Client: The target is an EfeO-type cupredoxin-like domain-containing protein from a Chloroflexota bacterium.

Target sequence: MVVGNAPAATASPTPAPKEAVDVELNVAMGDDFFEPKDLTVPAGKKFRINLTNNGQHVHDLRITGPDLEFDTTDDLKSTPQSEKAGQTGELVGTIDKPGAYPFKCDFQPAQMTGTITVQ

Starting minibinder: KIKYIGGLRFDIAEDNNLKIFYEGEKDPFAIFVPEENFLVIIFRGHQYVFDLTPEELEILKEFKKSI

Predicted complex (target, then binder):
């Protein structure tokens, strides 16, 4: 029997053009780690962290804001809010004040951490 | 916002996600992500992801509001 209603062949949607940034970084997420976990960006320049979840766990990436405390309104957080196995995400931001800013995964916040140095 | 109930710590961050910890633990054992309609249970190094029905989602949203 021939099925006459094959789905219309459509190309996958073309990804939207990325917002322009000054610096691009690539971070892989595994269970439960960031690779690399030590990043450097120039102060005052817009950066993008491209995230790929190569693990099986759900992950994200959250950077503290200038108060160096997590879970406050000045934190920078990846979008979408979570990356399931095989999904990609991004974090676009700017940090003006030089310093070392911790980042973490919200799902394993004690174990899955890193540092972004702003200089 | 942090609240302690019955040996558990409930933490609601600015992203409206609810993280639940056993008291004294630094990693959550449950995370509710209402905007993406799922709950994760973390047990013995494994994550168990539950996509929520509309009814389950509303129950958890109401619970979160009660905290």
């Amino acid at each position: 029997m021939v099925v006459g209603n094959a789905p219309a062949a459509t190309a996958s949607p073309t990804p939207a053009p990325k917002e322009a940034v000054d610096v691009e970084l690539n971070v892989a997420m595994g269970d439960d780690f960031f690779e690399p976990k030590d990043l450097t960006v120039p102060a005052g320049k817009k950066f993008r962290i491209n995230l790929t979840n190569n693990g099986q766990h759900v992950h994200d990436l959250r950077i503290t804001g200038p108060d160096l405390e997590f879970d406050t309104t000045d934190d920078l957080k990846s979008t979408p809010q979570s990356e399931k196995a095989g999904q990609t995400g991004e974090l676009v931001g700017t940090i003006d004040k030089p310093g070392a800013y911790p980042f973490k995964c919200d799902f394993q916040p004690a174990q899955m951490t890193g540092t972004i140095t702003v200089q | 916002k942090i609240k302690y109930i019955g040996g558990l710590r409930f933490d609601i961050a600015e992203d409206n996600n609810l993280k639940i910890f056993y008291e004294g633990e630094k990693d959550p054992f449950a995370i509710f992500v209402p905007e993406e309609n799922f709950l994760v249970i973390i047990f013995r190094g494994h994550q168990y992801v539950f996509d929520l029905t509309p009814e389950e989602l509303e129950i958890l949203k109401e619970f979160k509001k009660s905290i």

Consultant: Every structure and binding outcome here is a computational prediction, not a measurement.

Client: Rank the binder's D27Q/P28H/Q47E variant against the starting design: which binds more strongly?

Consultant: The starting design, by a wide predicted margin, so it remains our baseline. Its loop residues D27 and P28 rest against the target's Q108–A110 stretch, while Q47 hydrogen-bonds to the backbone of target V58. The variant has no reliable placement, and the loss cannot be pinned on one substitution.

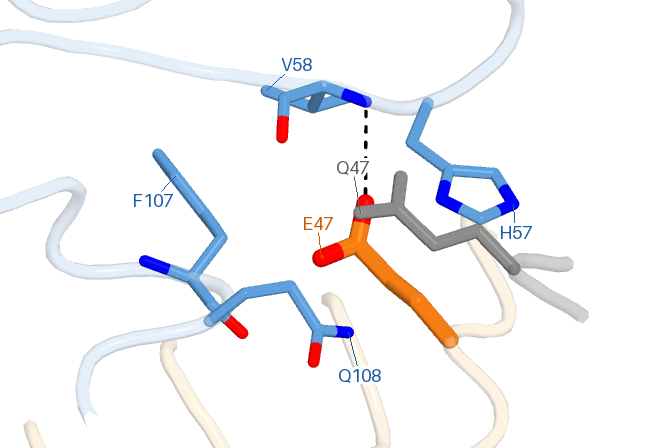
Binder Q47E near target H57 and V58, with the old side chain gray, the new one orange and target residues blue. Throughout, dashed lines are the polar contacts of just the one model drawn; the description keeps to bonds found in a majority of the models.

Client: Is V40M likely to gain or lose affinity?

Consultant: It is predicted to lose affinity. On a binder strand, V40 only grazes target F107. Methionine meets both F107 and V58, but binder D51 loses its salt bridge to target K84. The longer side chain may shift how the partners fit.

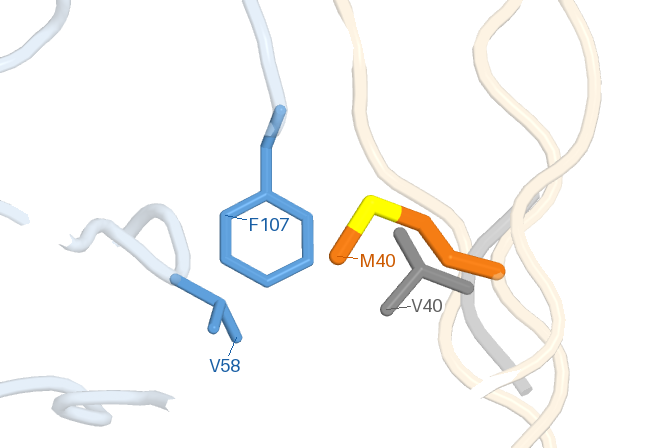
Binder V40M beside target V58 and F107.

Client: Does D11E/E36R/H46L leave affinity intact?

Consultant: No, predicted affinity drops. In the baseline binder, D11 lies near the like-charged target D71, H46 brushes target H57, and E36 hydrogen-bonds to target Q81 and S82. Reversing the charge at 36 could disrupt those bonds, but the variant's position is too uncertain to tell.

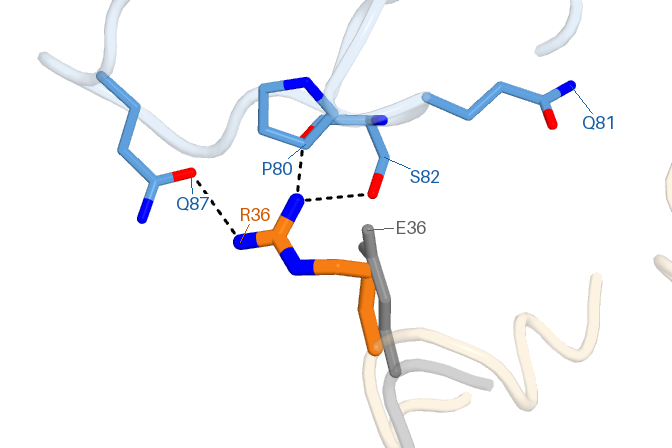
Binder E36R near target P80, Q81 and S82.

Client: What happens to binding with N17S/V40I?

Consultant: Modelled binding gets weaker. The shorter serine gives up binder N17's hydrogen bond to target Q81. Isoleucine reaches target V58 and F107, but binder F38 comes away from F107. Either substitution could be responsible.

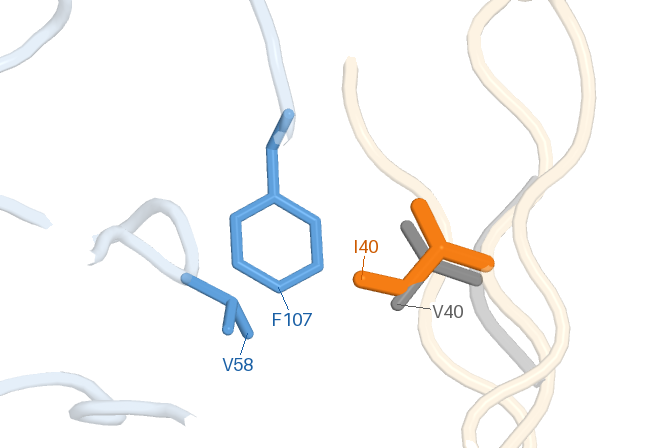
Binder V40I beside target V58 and F107.

Client: Does K26R/E36N/Q47N outperform the baseline?

Consultant: No, it is predicted to underperform badly. It alters the binder residues facing target A110, Q81/S82 and H57/V58, respectively. Each substitution preserves some of the original chemistry, yet together they leave no dependable model of the complex.

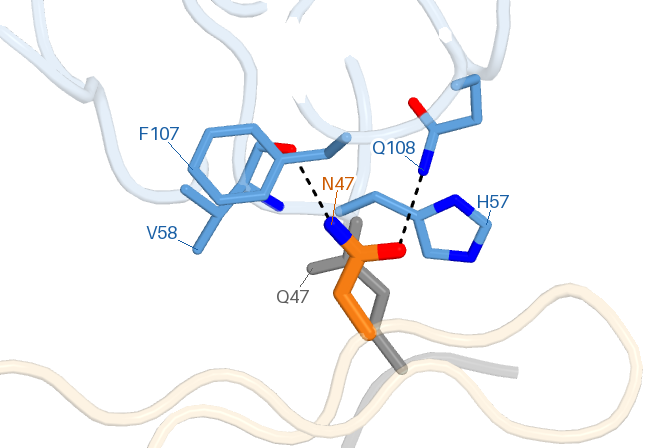
Binder Q47N near target H57 and V58.

Client: Does D15E make the binder bind better?

Consultant: Yes, predicted binding goes up, and this becomes the baseline. Binder loop residue D15 forms salt bridges with target R62 and K77. Glutamate keeps the R62 bridge and lies against K77 and Q81. Its extra reach may suit this site, although the K77 bridge and binder N17's bond to Q81 disappear.

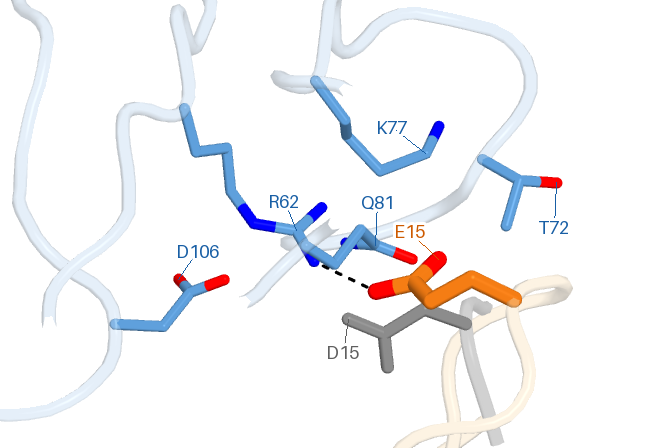
Binder D15E among target R62, K77, Q81 and D106.

Client: Which binds more strongly, I31V or the baseline?

Consultant: The variant is predicted to be stronger, so we keep it. Both side chains touch target F107 from a binder strand. With valine, binder V33 also reaches F107, and binder N17 bonds to the backbone of target Q81. Removing one carbon may let the sheet settle more snugly.

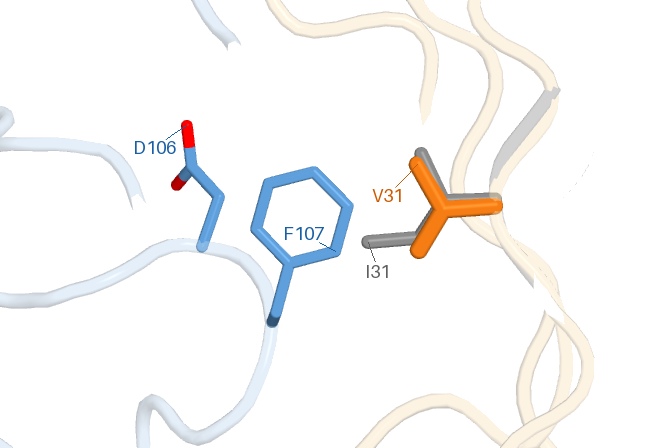
Binder I31V beside target D106 and F107.

Client: Should V40Y gain or lose affinity?

Consultant: Expect a large loss. Where valine just skims target V58 and F107, tyrosine presses against both and hydrogen-bonds to Q108. However, binder P28 and I42 lose contact with F107. As with methionine, added bulk seems to win local contacts at the expense of the wider fit.

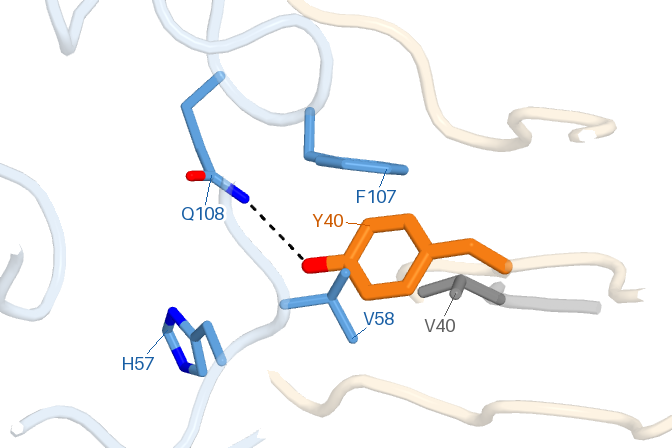
Binder V40Y among target V58, F107 and Q108.

Client: Does affinity survive D27I/E36R/D51Y?

Consultant: No, computed affinity falls sharply, and no convincing bound arrangement emerges. Isoleucine lacks the polar group of binder D27, which bonds to target A110's backbone, and tyrosine cannot replace D51's salt bridge to target K84. Binder E36 only skims target S82 here. Their separate effects are unknown.

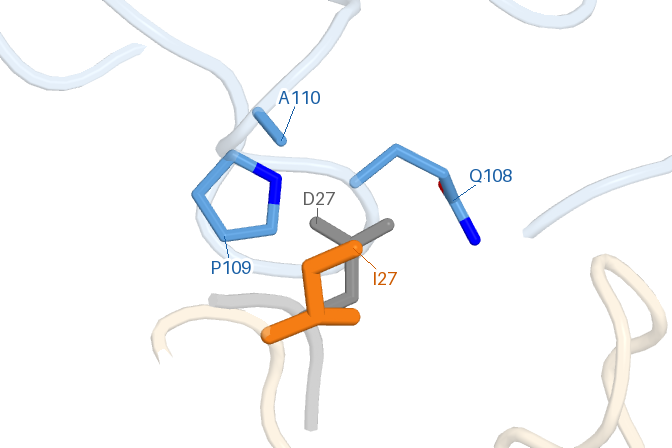
Binder D27I near target Q108, P109 and A110.

Client: What happens if we go with D27I/F38E/V40A?

Consultant: Predicted binding gets much weaker. Besides making 27 nonpolar, this puts a charge where binder F38 leans on target V58 and K84, and shrinks V40 near target F107. Lost hydrophobic contact may contribute, but the variant cannot be placed reliably.

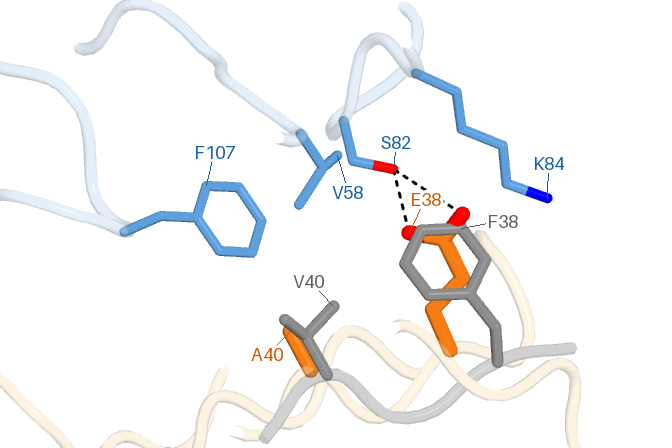
Binder F38E/V40A near target V58, K84 and F107.

Client: Is it correct that E14N outperforms the baseline?

Consultant: No, predicted performance is on par, so the baseline stands. Binder loop residue E14 now only brushes target T73 and K77, and asparagine just grazes K77. The negative charge appears dispensable here.

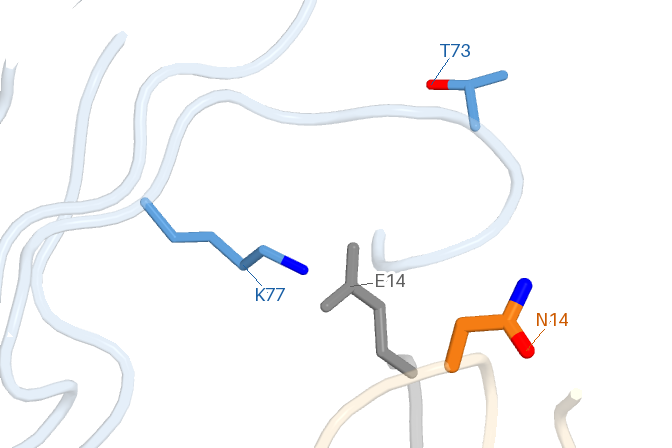
Binder E14N near target T73 and K77.

Client: Does A13T/E14N/D27N bind better?

Consultant: Yes, modelled binding improves, and all three substitutions carry forward. Binder positions 13 and 14 touch the target only lightly, before and after. N27 keeps the bond to target A110's backbone, loses contact with P109 and adds a hydrogen bond to Q111. That is a plausible source of the gain, though D27N is not tested alone.

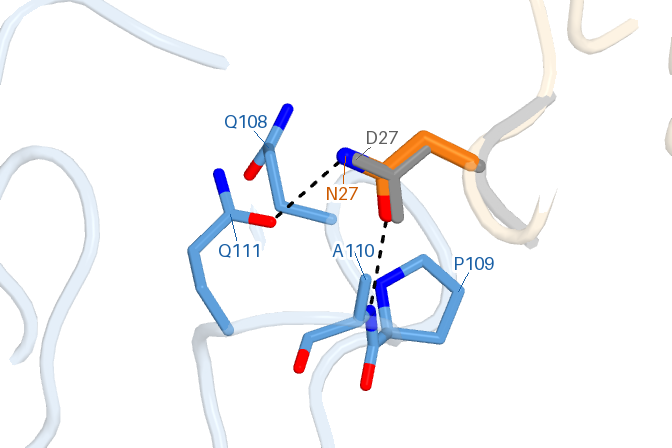
Binder D27N beside target Q108, P109, A110 and Q111.

Client: How does N14S/F38R rank against the baseline?

Consultant: It is predicted to bind more strongly and becomes the baseline. Binder position 14 stays peripheral. Arginine at 38 gives up phenylalanine's contact with target V58, but hydrogen-bonds to S82 and lies along K84 despite their like charges. Binder T13 also meets target R62. A long, polar side chain may suit this spot, but the substitutions share the credit.

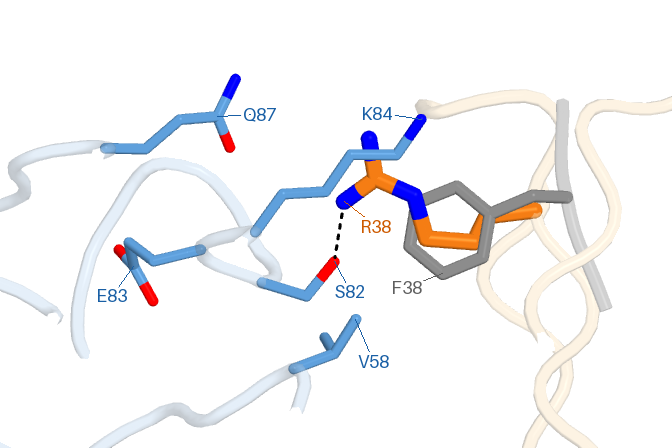
Binder F38R near target V58, S82 and K84.

Client: Is S14L likely to gain or lose affinity?

Consultant: Likely neither; predicted affinity holds, and serine stays. Leucine rests on target T72 and T73, which serine hardly reaches, while binder T13 loses contact with target R62. The position seems tolerant of quite different side chains.

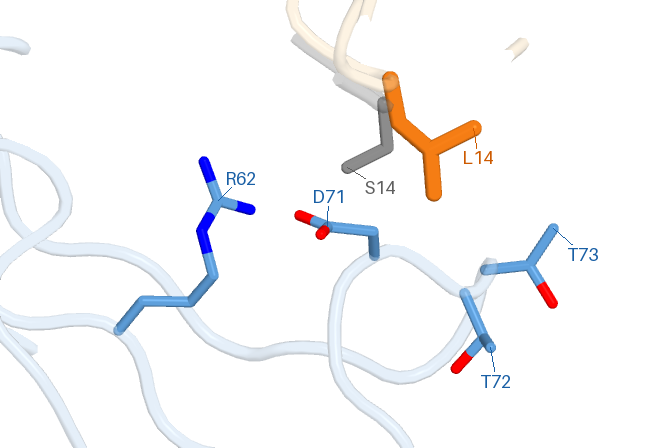
Binder S14L near target R62, T72 and T73.

Client: Does R38S leave affinity intact?

Consultant: No, predicted affinity drops steeply. Serine loses arginine's bond to target S82 and scarcely reaches K84, and binder E15's salt bridge to target R62 also goes. This single substitution suggests that arginine's reach helps hold the wider interface in place.

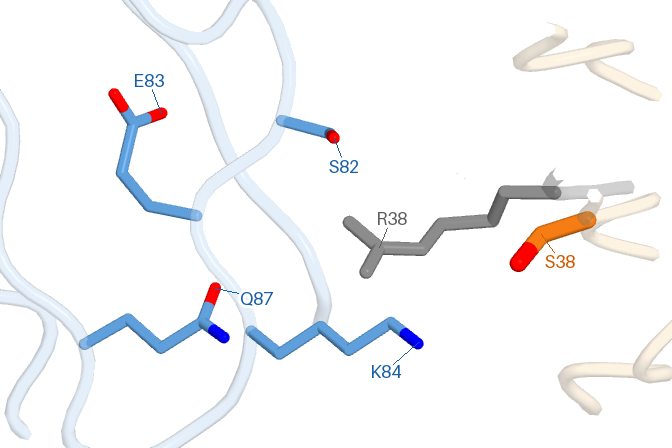
Binder R38S near target S82 and K84.

Client: What does Q47N do to binding?

Consultant: Very little in the prediction, so we retain glutamine. Asparagine keeps the contact with target H57 and the bond to V58's backbone, makes less contact with V58 otherwise, and adds a bond to Q108. The K26R/E36N/Q47N loss may therefore stem from the other substitutions, although that baseline differs.

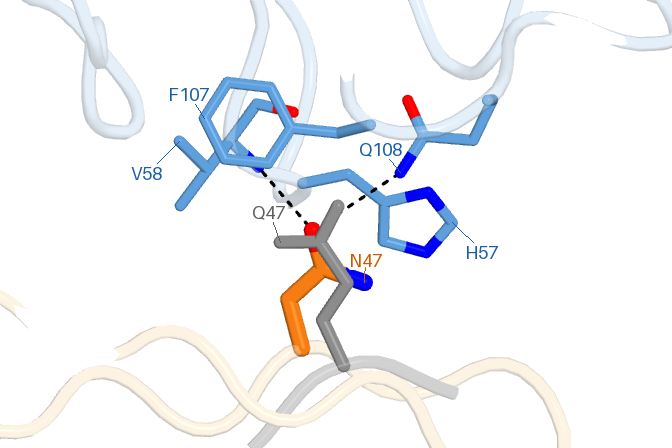
Binder Q47N among target H57, V58 and Q108.

Client: Does E15F/N17A/P28E outperform the baseline?

Consultant: No, it is predicted to bind far more weakly. Phenylalanine touches target K77 but cannot form the R62 salt bridge. Alanine loses the hydrogen bond to target Q81, and glutamate loses proline's contacts with target F107 and P109. Any of these losses could matter.

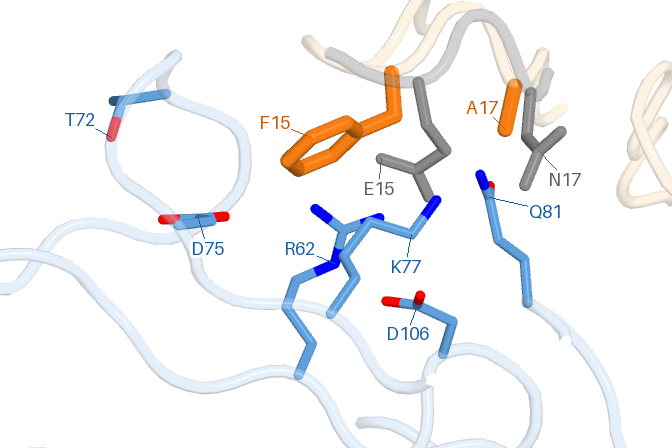
Binder E15F/N17A near target R62, K77 and Q81.

Client: Which design comes out best, and what does this target want?

Consultant: The best carries A13T/E14S/D15E/D27N/I31V/F38R. It is predicted to bind far better than the start, with a confidently modelled interface.

Final sequence: KIKYIGGLRFDITSENNLKIFYEGEKNPFAVFVPEENRLVIIFRGHQYVFDLTPEELEILKEFKKSI

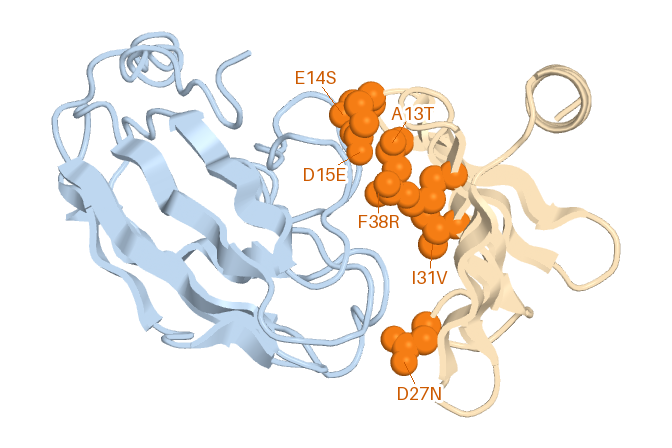
The final complex, with the target pale blue, the binder pale orange and side chains that differ from the start as orange spheres.

Consultant: The predictions favor modest hydrophobic side chains around target F107, supplied by binder P28, V31, V40 and I42. Valine beats isoleucine at 31, and every enlargement tried at 40 fares worse.

Around that patch, they favor polar partners: glutamate at binder 15 for target R62, arginine at 38 for S82 and K84, and an amide at 47 for V58's backbone. The best design also pairs binder N27 with target A110 and Q111, N17 and E36 with Q81, K19 with D71 and D106, and D51 with K84, though no trial isolates those positions. Binder position 14 is forgiving.

The predictions argue against adding bulk at 40, cutting 38 down to serine, or stripping several polar contacts at once. A new contact seems worthwhile only if the rest of the interface stays well seated.